Reading a nanobody interface with a transposase domain, mutation by mutation

The target was an IS116/IS110/IS902 transposase C-terminal domain-containing protein, with this sequence: MSRELDKYSSDEEVRLLMTIPGVGLYSALMIKAGIGDVSRFPDAGHLCSYAGLVPSERSSGGGVRRGSITREGSRWLRWIMVEVAHVHRRYDTHFTRAYHRIAGRREERVATVALARRLLRCCYAMLRDKKPFMNRAQAQ

The starting nanobody had this sequence: EVQLVESGGGLVQTGDSLRLSCAASGSTSNIQLSAWFRQAPGKQRELVARVEKNGDTYYADFAKVRFTISRDTAKQTVYLQMSSLRPEDTAVYYCAVVQKYTFYWGQGTQVTVSS

Structure prediction before any mutation:
Amino acid sequence: MSRELDKYSSDEEVRLLMTIPGVGLYSALMIKAGIGDVSRFPDAGHLCSYAGLVPSERSSGGGVRRGSITREGSRWLRWIMVEVAHVHRRYDTHFTRAYHRIAGRREERVATVALARRLLRCCYAMLRDKKPFMNRAQAQ
Amino acid sequence: EVQLVESGGGLVQTGDSLRLSCAASGSTSNIQLSAWFRQAPGKQRELVARVEKNGDTYYADFAKVRFTISRDTAKQTVYLQMSSLRPEDTAVYYCAVVQKYTFYWGQGTQVTVSS
């Protein structure tokens, strides 16, 4: 009985990720493969650092090493999250509205990376809590 | 558990065509998608094309004009038709399928395109 529930956890996780607008079966599989067991990351920030999806570093002593952490992250996971961001921005969500604010002030590439990072943080929370995507546009 | 065997690789010249085949055997039920990936020396493995259970296809940008993925469900075989081959297409090509939300991989077939 509990083994059957554990068996479904990976299937369940992929199906949860597929609730994100712009994430189909392939993208969900690649995201899940890139993340592995979400519990190996103590928080969403560590997952984003692993994927190389971090904001500009402003640490007091280690800007060079902090900046290069992105190159040590999982290039696979970074790549798929950027692809998802390109698709997701076609949907009206609070992530997409934040994307447009940044794209209006900064390069589109910067806005895309920021969207990818926020979507990955969303993936972390969804997998941790076993909850589907919640479009907060309705909450506004 | 599904087992995959690629064939059709080889040495060809720039401009040639080549068809890769991927035969699936063993437990082949519930395959959710099939894909071709490639890996050039010193580079990461990258998607070339995929076909989902419903028939939908996707191609990487470098492939969308020159390559065609197709599936023969009766033979449990997936094909990659490659046309107008270039030296940068030189790589090991891997067949993959997703079954029960898990990737399964073939051993790879070498494609070498000389100028």
């Amino acid at each position: 009985m509990s083994r059957e529930l554990d068996k479904y956890s990976s299937d369940e996780e992929v199906r949860l990720l597929m609730t994100i607008p712009g994430v189909g079966l392939y993208s969900a599989l690649m995201i899940k493969a890139g993340i592995g067991d979400v519990s190996r990351f103590p928080d969403a920030g560590h997952l984003c650092s692993y994927a190389g999806l971090v904001p500009s570093e402003r640490s007091s002593g280690g800007g060079v090493r902090r900046g290069s952490i992105t190159r040590e992250g999982s290039r696979w996971l970074r790549w798929i999250m950027v692809e998802v961001a390109h698709v997701h921005r076609r949907y009206d969500t609070h992530f997409t509205r934040a994307y447009h604010r940044i794209a209006g002030r900064r390069e589109e590439r910067v806005a895309t990376v920021a969207l990818a990072r926020r979507l990955l943080r969303c993936c972390y929370a969804m997998l941790r809590d076993k909850k589907p995507f919640m479009n907060r546009a309705q909450a506004q | 558990e599904v087992q995959l065997v690629e064939s059709g690789g080889g040495l060809v010249q720039t401009g040639d065509s080549l068809r890769l085949s991927c035969a699936a055997s063993g437990s082949t039920s519930n395959i959710q998608l099939s894909a071709w990936f490639r890996q050039a020396p010193g580079k990461q493995r990258e998607l070339v094309a995929r076909v989902e259970k419903n028939g939908d296809t996707y191609y990487a940008d470098f492939a969308k004009v020159r390559f065609t993925i197709s599936r023969d469900t009766a033979k449990q075989t997936v094909y990659l038709q490659m046309s107008s081959l270039r030296p940068e297409d030189t790589a090991v090509y891997y067949c993959a399928v997703v079954q029960k939300y898990t990737f399964y991989w073939g051993q790879g077939t070498q494609v070498t395109v000389s100028s």

The site lay on the target's helices. It included a largely hydrophobic patch of Val14, Leu25, Tyr26, Leu29 and Met30, the aromatic residues Trp76 and Trp79, and charged residues such as Asp11, Lys32 and Arg75. Residues are numbered sequentially along each chain, not by an antibody scheme. All structures and binding outcomes here came from computation, and none was measured.

At the start, the nanobody met this surface with its three binding loops, CDR1 to CDR3, and with framework residues Phe37 and Leu47, which lay against target Trp76 and Tyr26, respectively. Each step mutated the incumbent, meaning the best design so far, and was compared with it. Mutated residues always belong to the nanobody.

The first step combined two CDR3 mutations, Val98 to Leu and Phe103 to Leu. The valine had rested against target Leu29, and the phenylalanine against target Tyr26 and Met30. Predicted binding was much weaker, and the variant could not be placed reliably on the target. Both positions stayed hydrophobic, which suggested a problem of shape, though this step could not say at which position.

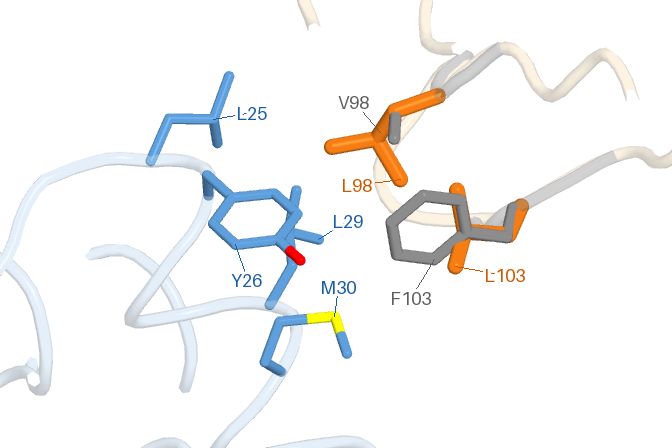
Overlay of Val98 to Leu and Phe103 to Leu near target Tyr26, Leu29 and Met30, with old side chains gray, new ones orange and target residues blue. Each close-up shows one of several predicted models, with close polar atoms joined by dashes; some don't hold up in repeat predictions, and the text doesn't count them.

Step two paired Leu33 to Lys in CDR1 with Arg50 to Gly in CDR2. Leu33 had touched target Leu25 and Tyr26, and Arg50 had lain against that same tyrosine. Computed binding went down sharply, leaving no dependable pose. A charge on the hydrophobic patch and the loss of a whole side chain were both plausible causes.

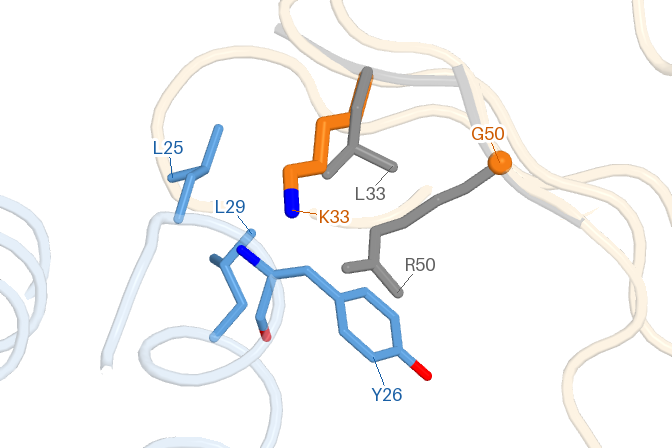
Overlay of Leu33 to Lys and Arg50 to Gly beside target Leu25, Tyr26 and Leu29.

Step three changed only Arg50 to Leu, again at the contact with target Tyr26. The predicted effect was strongly negative, and the binding geometry became uncertain. Arginine can lay its long chain and flat, charged tip along an aromatic ring, and a shorter, branched hydrocarbon was apparently no substitute.

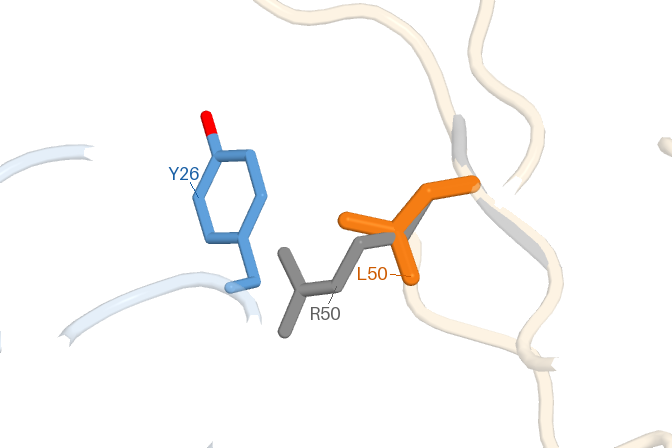
Overlay of Arg50 to Leu next to target Tyr26.

In step four, Arg50 to Gln came with Tyr101 to Arg. Besides the arginine's contact with target Tyr26, this involved a CDR3 tyrosine that spanned target Asp11, Val14, Leu25 and Leu29. The pair was predicted to be severely damaging, and no trustworthy complex emerged. An arginine at 101 could in principle pair with Asp11, but would probably cover the hydrophobic residues poorly. Either mutation might have caused the loss.

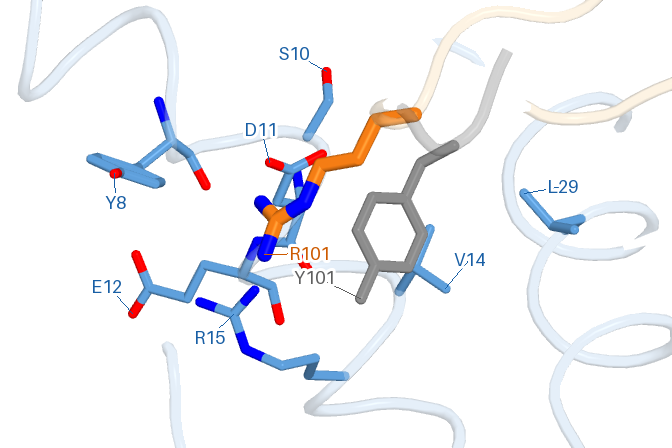
Overlay of Tyr101 to Arg among target Asp11, Val14, Arg15 and Leu29.

Step five made Arg50 to Gly together with Glu52 to Asp. Both CDR2 residues had faced target Tyr26, although the glutamate only grazed it. Predicted binding was weaker, with the pose unresolved. Both mutations shortened side chains near the ring and may have left it less well covered.

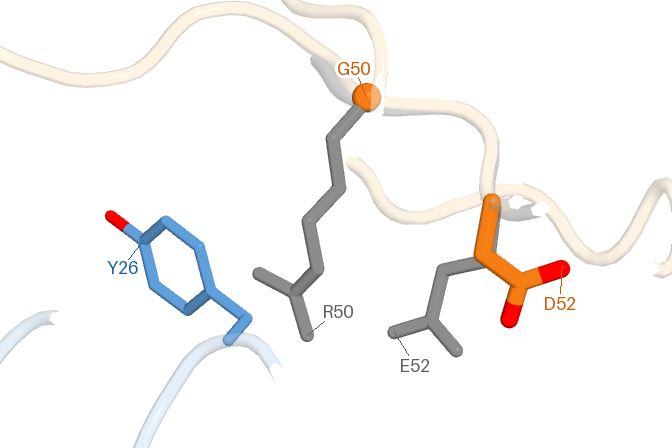
Overlay of Arg50 to Gly and Glu52 to Asp around target Tyr26.

Step six tested Glu52 to Leu alone, replacing the acid that brushed target Tyr26. Computed binding fell a long way, and the nanobody had no well-defined position. So marginal an original contact did not explain so large a loss.

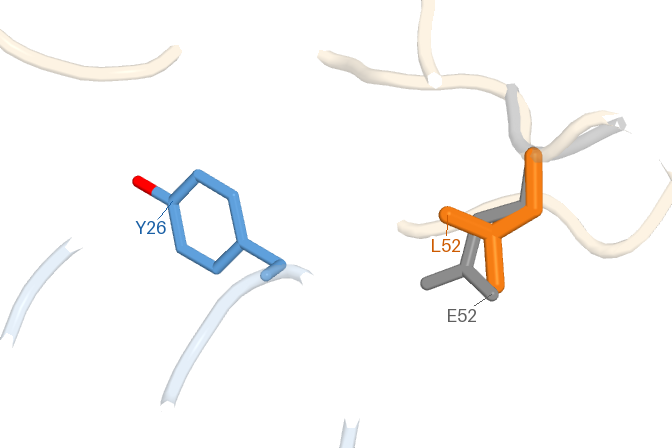
Overlay of Glu52 to Leu near target Tyr26.

Step seven introduced Tyr101 to His and Phe103 to Ala. Between them, these CDR3 rings had covered target Asp11, Val14, Leu25, Tyr26, Leu29 and Met30. Predicted binding was far weaker, and no convincing arrangement was found. Shrinking both probably removed too much hydrophobic surface, though their shares could not be separated.

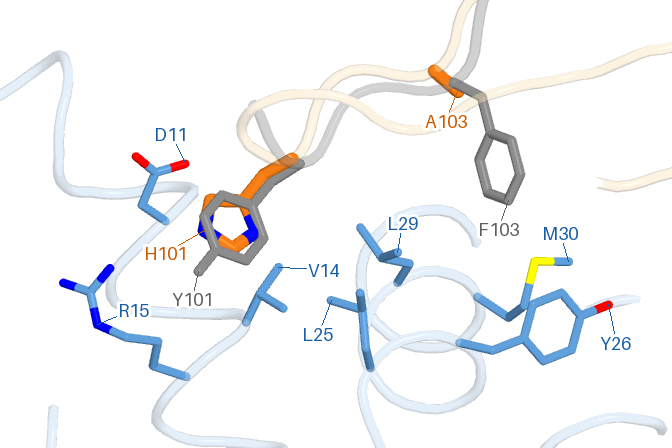
Overlay of Tyr101 to His and Phe103 to Ala facing target Asp11, Val14, Tyr26, Leu29 and Met30.

The mutation in step eight was Leu33 to Phe, at the CDR1 contact with target Leu25 and Tyr26. Its predicted effect was negative, and the placement was unreliable. Phenylalanine kept the hydrophobic character, so its larger, rigid ring may simply have fitted less well.

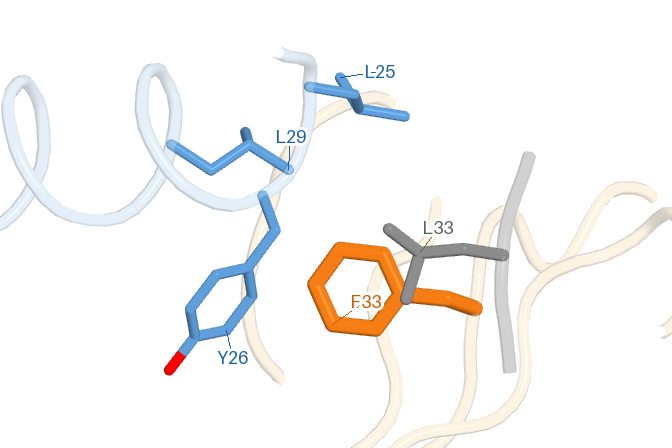
Leu33 to Phe beside target Leu25, Tyr26 and Leu29.

Step nine took Arg50 to Tyr, exchanging the side chain that leaned on target Tyr26 for another tyrosine. This was predicted to be damaging, though less so than leucine, and the pose was again in doubt. A flat ring may have imitated part of the arginine's contact while lacking its charge and flexibility.

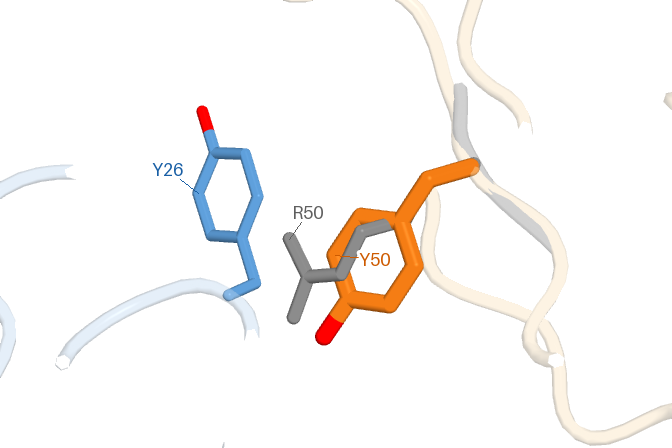
Overlay of Arg50 to Tyr alongside target Tyr26.

Step ten was Tyr101 to Asn, at the ring that bridged target Asp11, Val14, Leu25 and Leu29. Computed binding dropped steeply, with no credible pose. Asparagine can form hydrogen bonds, but it was probably too short and polar to cover that surface.

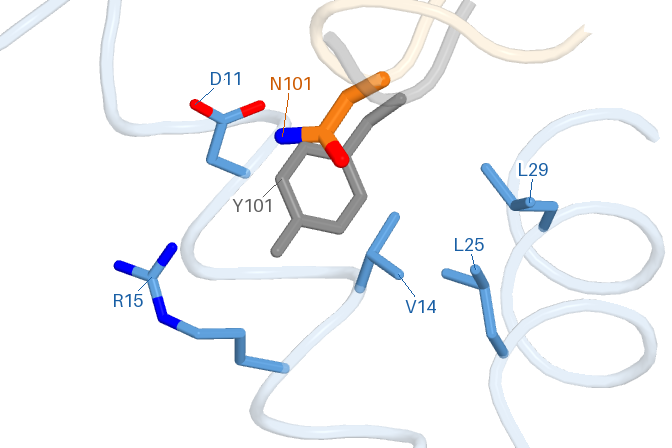
Overlay of Tyr101 to Asn near target Asp11, Val14, Leu25 and Leu29.

Step eleven changed the same residue, with the same contacts, by Tyr101 to Leu. The predicted effect was strongly negative, and the complex remained ill-defined. Taken with the asparagine, this suggested that neither polarity nor hydrophobicity was enough alone. Tyrosine offers both, with greater reach.

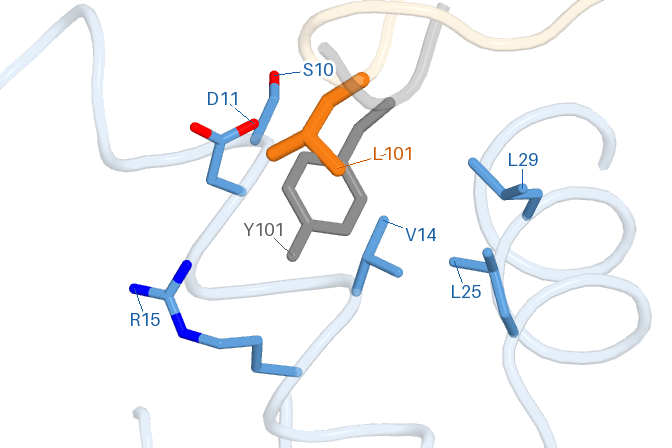
Overlay of Tyr101 to Leu near target Ser10, Asp11, Val14, Leu25 and Leu29.

Step twelve made Gln32 to Asn in CDR1, where the glutamine had only skimmed target Leu25. Predicted binding was weaker, and the variant's position was uncertain. The faint original contact gave little explanation. After twelve steps, the starting design was still the incumbent.

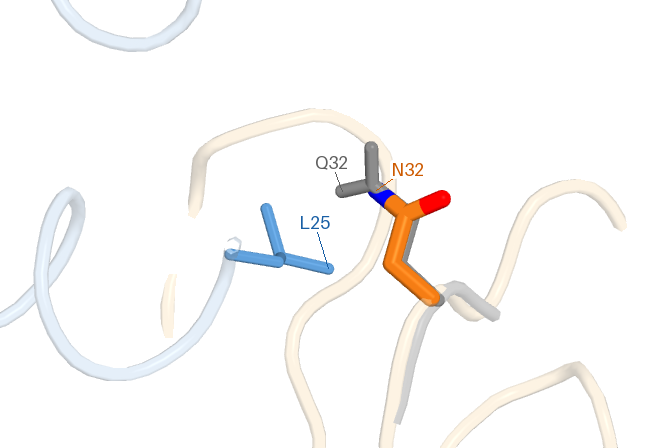
Overlay of Gln32 to Asn next to target Leu25.

Step thirteen made Phe103 to Leu on its own, replacing the ring that sat against target Tyr26 and Met30. Computed binding went up, and this variant became the incumbent. The pose shifted, with Leu103 keeping the Met30 contact and meeting target Trp76 in place of Tyr26. Nanobody Tyr101 gained a hydrogen bond to target Asp11, while framework Arg45 came close to target Arg75, a potentially repulsive pairing. The smaller side chain may have let the nanobody settle into a better overall fit. In hindsight, the loss in step one probably came from Val98 to Leu, alone or in combination.

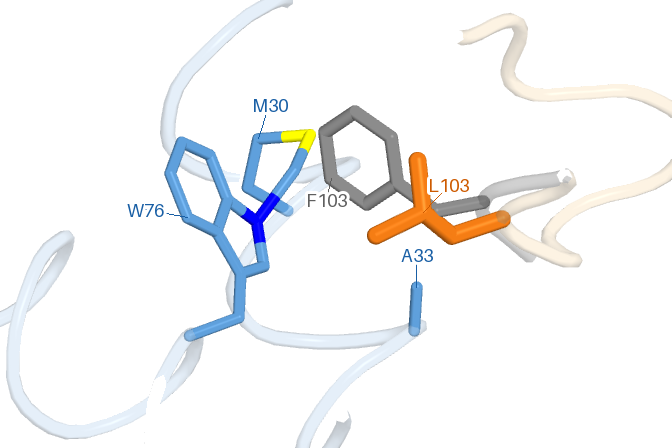
Overlay of Phe103 to Leu with target Met30, Ala33 and Trp76.

Step fourteen applied Glu52 to Leu to this incumbent, in which the glutamate lightly touched target Leu25 and Tyr26. The mutation was predicted to be advantageous and was carried forward. Leu52 made full contact with both residues, and a nonpolar side chain presumably suited them better than a carboxylate did. The same mutation had caused a large predicted loss in step six, so its value seemed to depend on Leu103 and the shifted pose.

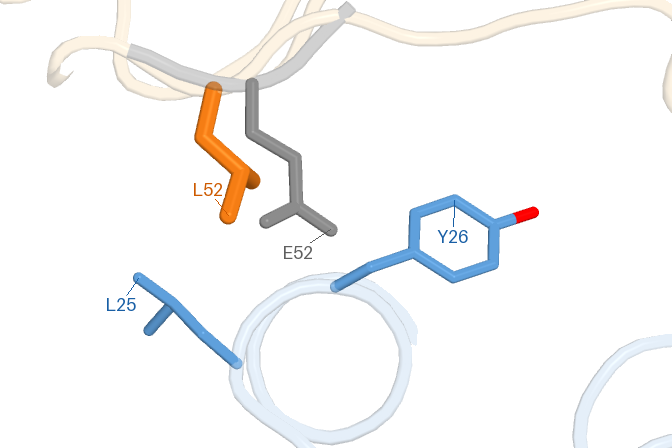
Glu52 to Leu beside target Leu25 and Tyr26.

Step fifteen combined Ser29 to Phe in CDR1 with Lys100 to Asn in CDR3. Neither original residue had a lasting contact with the target. Predicted binding was stronger, and both mutations joined the incumbent. The new residues had no lasting contacts either, so the interface did not explain the gain. An effect on loop shape or overall charge was possible, but neither mutation could be credited individually.

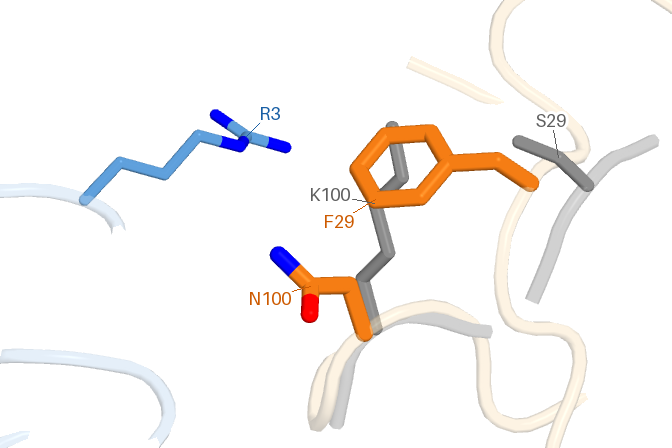
Ser29 to Phe and Lys100 to Asn, shown with target Arg3.

Step sixteen made Tyr101 to Lys. By then the tyrosine touched target Ser10, Asp11, Val14, Leu29 and Lys32, and was hydrogen-bonded to Asp11. Computed binding went down heavily, and the pose could no longer be trusted. Lysine might have paired with the aspartate, but it lacked the broad ring and could have been repelled by target Lys32. Like the earlier replacements, it pointed to a need for tyrosine's particular shape and chemistry.

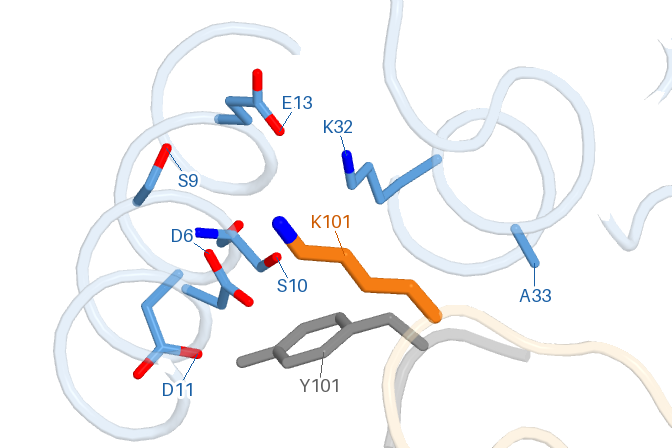
Overlay of Tyr101 to Lys among target Ser10, Asp11, Glu13 and Lys32.

Step seventeen paired Asn30 to Arg in CDR1 with Lys53 to Ser in CDR2, two positions with no persistent target contact. The pair was predicted to be tolerated, with binding about unchanged, and the incumbent stayed. Arg30 formed a salt bridge with target Asp11, while Ser53 remained out of contact. Exposed salt bridges often yield little because both charges must shed water, although an offsetting effect of the serine could not be excluded.

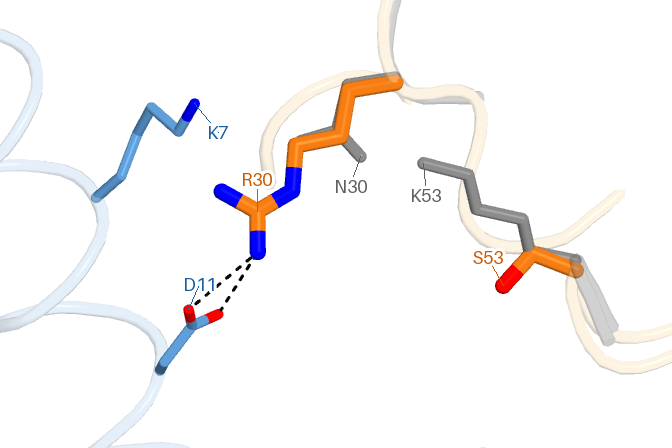
Asn30 to Arg and Lys53 to Ser, shown with target Lys7 and Asp11.

Step eighteen was Asn100 to Tyr, at a CDR3 residue that had no regular partner on the target. The predicted effect was negative, and the mutation was not kept. Tyr100 did reach target Lys7, so an added contact came with weaker predicted binding. The contacts did not show why, though the bulky ring may have disturbed the loop carrying Tyr101.

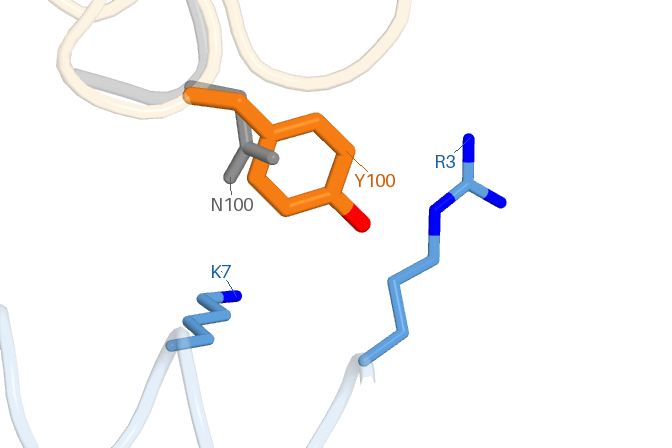
Asn100 to Tyr near target Arg3 and Lys7.

The best design overall came from step fifteen and carried Ser29 to Phe, Glu52 to Leu, Lys100 to Asn and Phe103 to Leu. Its predicted binding was much stronger than that of the start, and its interface was modelled with confidence. Its sequence was: EVQLVESGGGLVQTGDSLRLSCAASGSTFNIQLSAWFRQAPGKQRELVARVLKNGDTYYADFAKVRFTISRDTAKQTVYLQMSSLRPEDTAVYYCAVVQNYTLYWGQGTQVTVSS

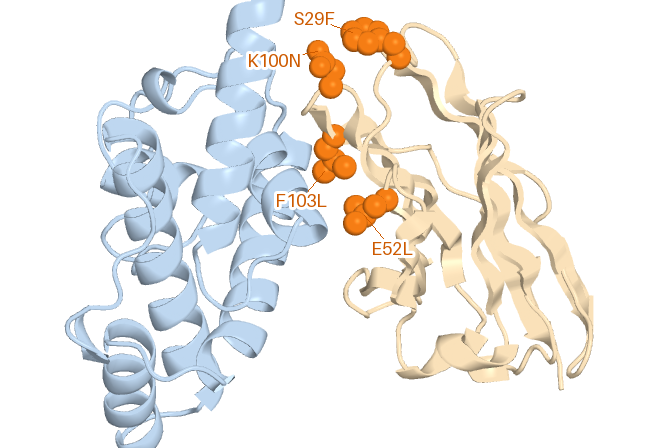
The whole final complex, with the target pale blue, the nanobody pale orange and the side chains that differ from the start as orange spheres.

For this target, the predictions favored well-fitted hydrophobic and aromatic contacts. Nanobody position 101 called for tyrosine, its ring against target Val14 and Leu29 and a hydrogen bond reaching Asp11. Position 103 favored leucine between target Met30 and Trp76. Around target Tyr26, the preferred set was nanobody Leu33, Arg50 and, once Leu103 was present, Leu52, which also covered target Leu25. Nanobody Gln32 ended up against target Leu29. Framework Phe37, Arg45, Leu47 and Trp105 together covered target Trp76 and Trp79, with a backbone hydrogen bond between Arg45 and Trp79, though none of these four was varied.

The predictions argued against replacing nanobody Tyr101 or Arg50, shortening Gln32, placing phenylalanine at 33 or tyrosine at 100, and probably enlarging Val98. They gave no clear reward for an extra salt bridge to target Asp11. They favored side chains matched to the particular pose, so a mutation rejected in one setting could merit another test once the pose had moved.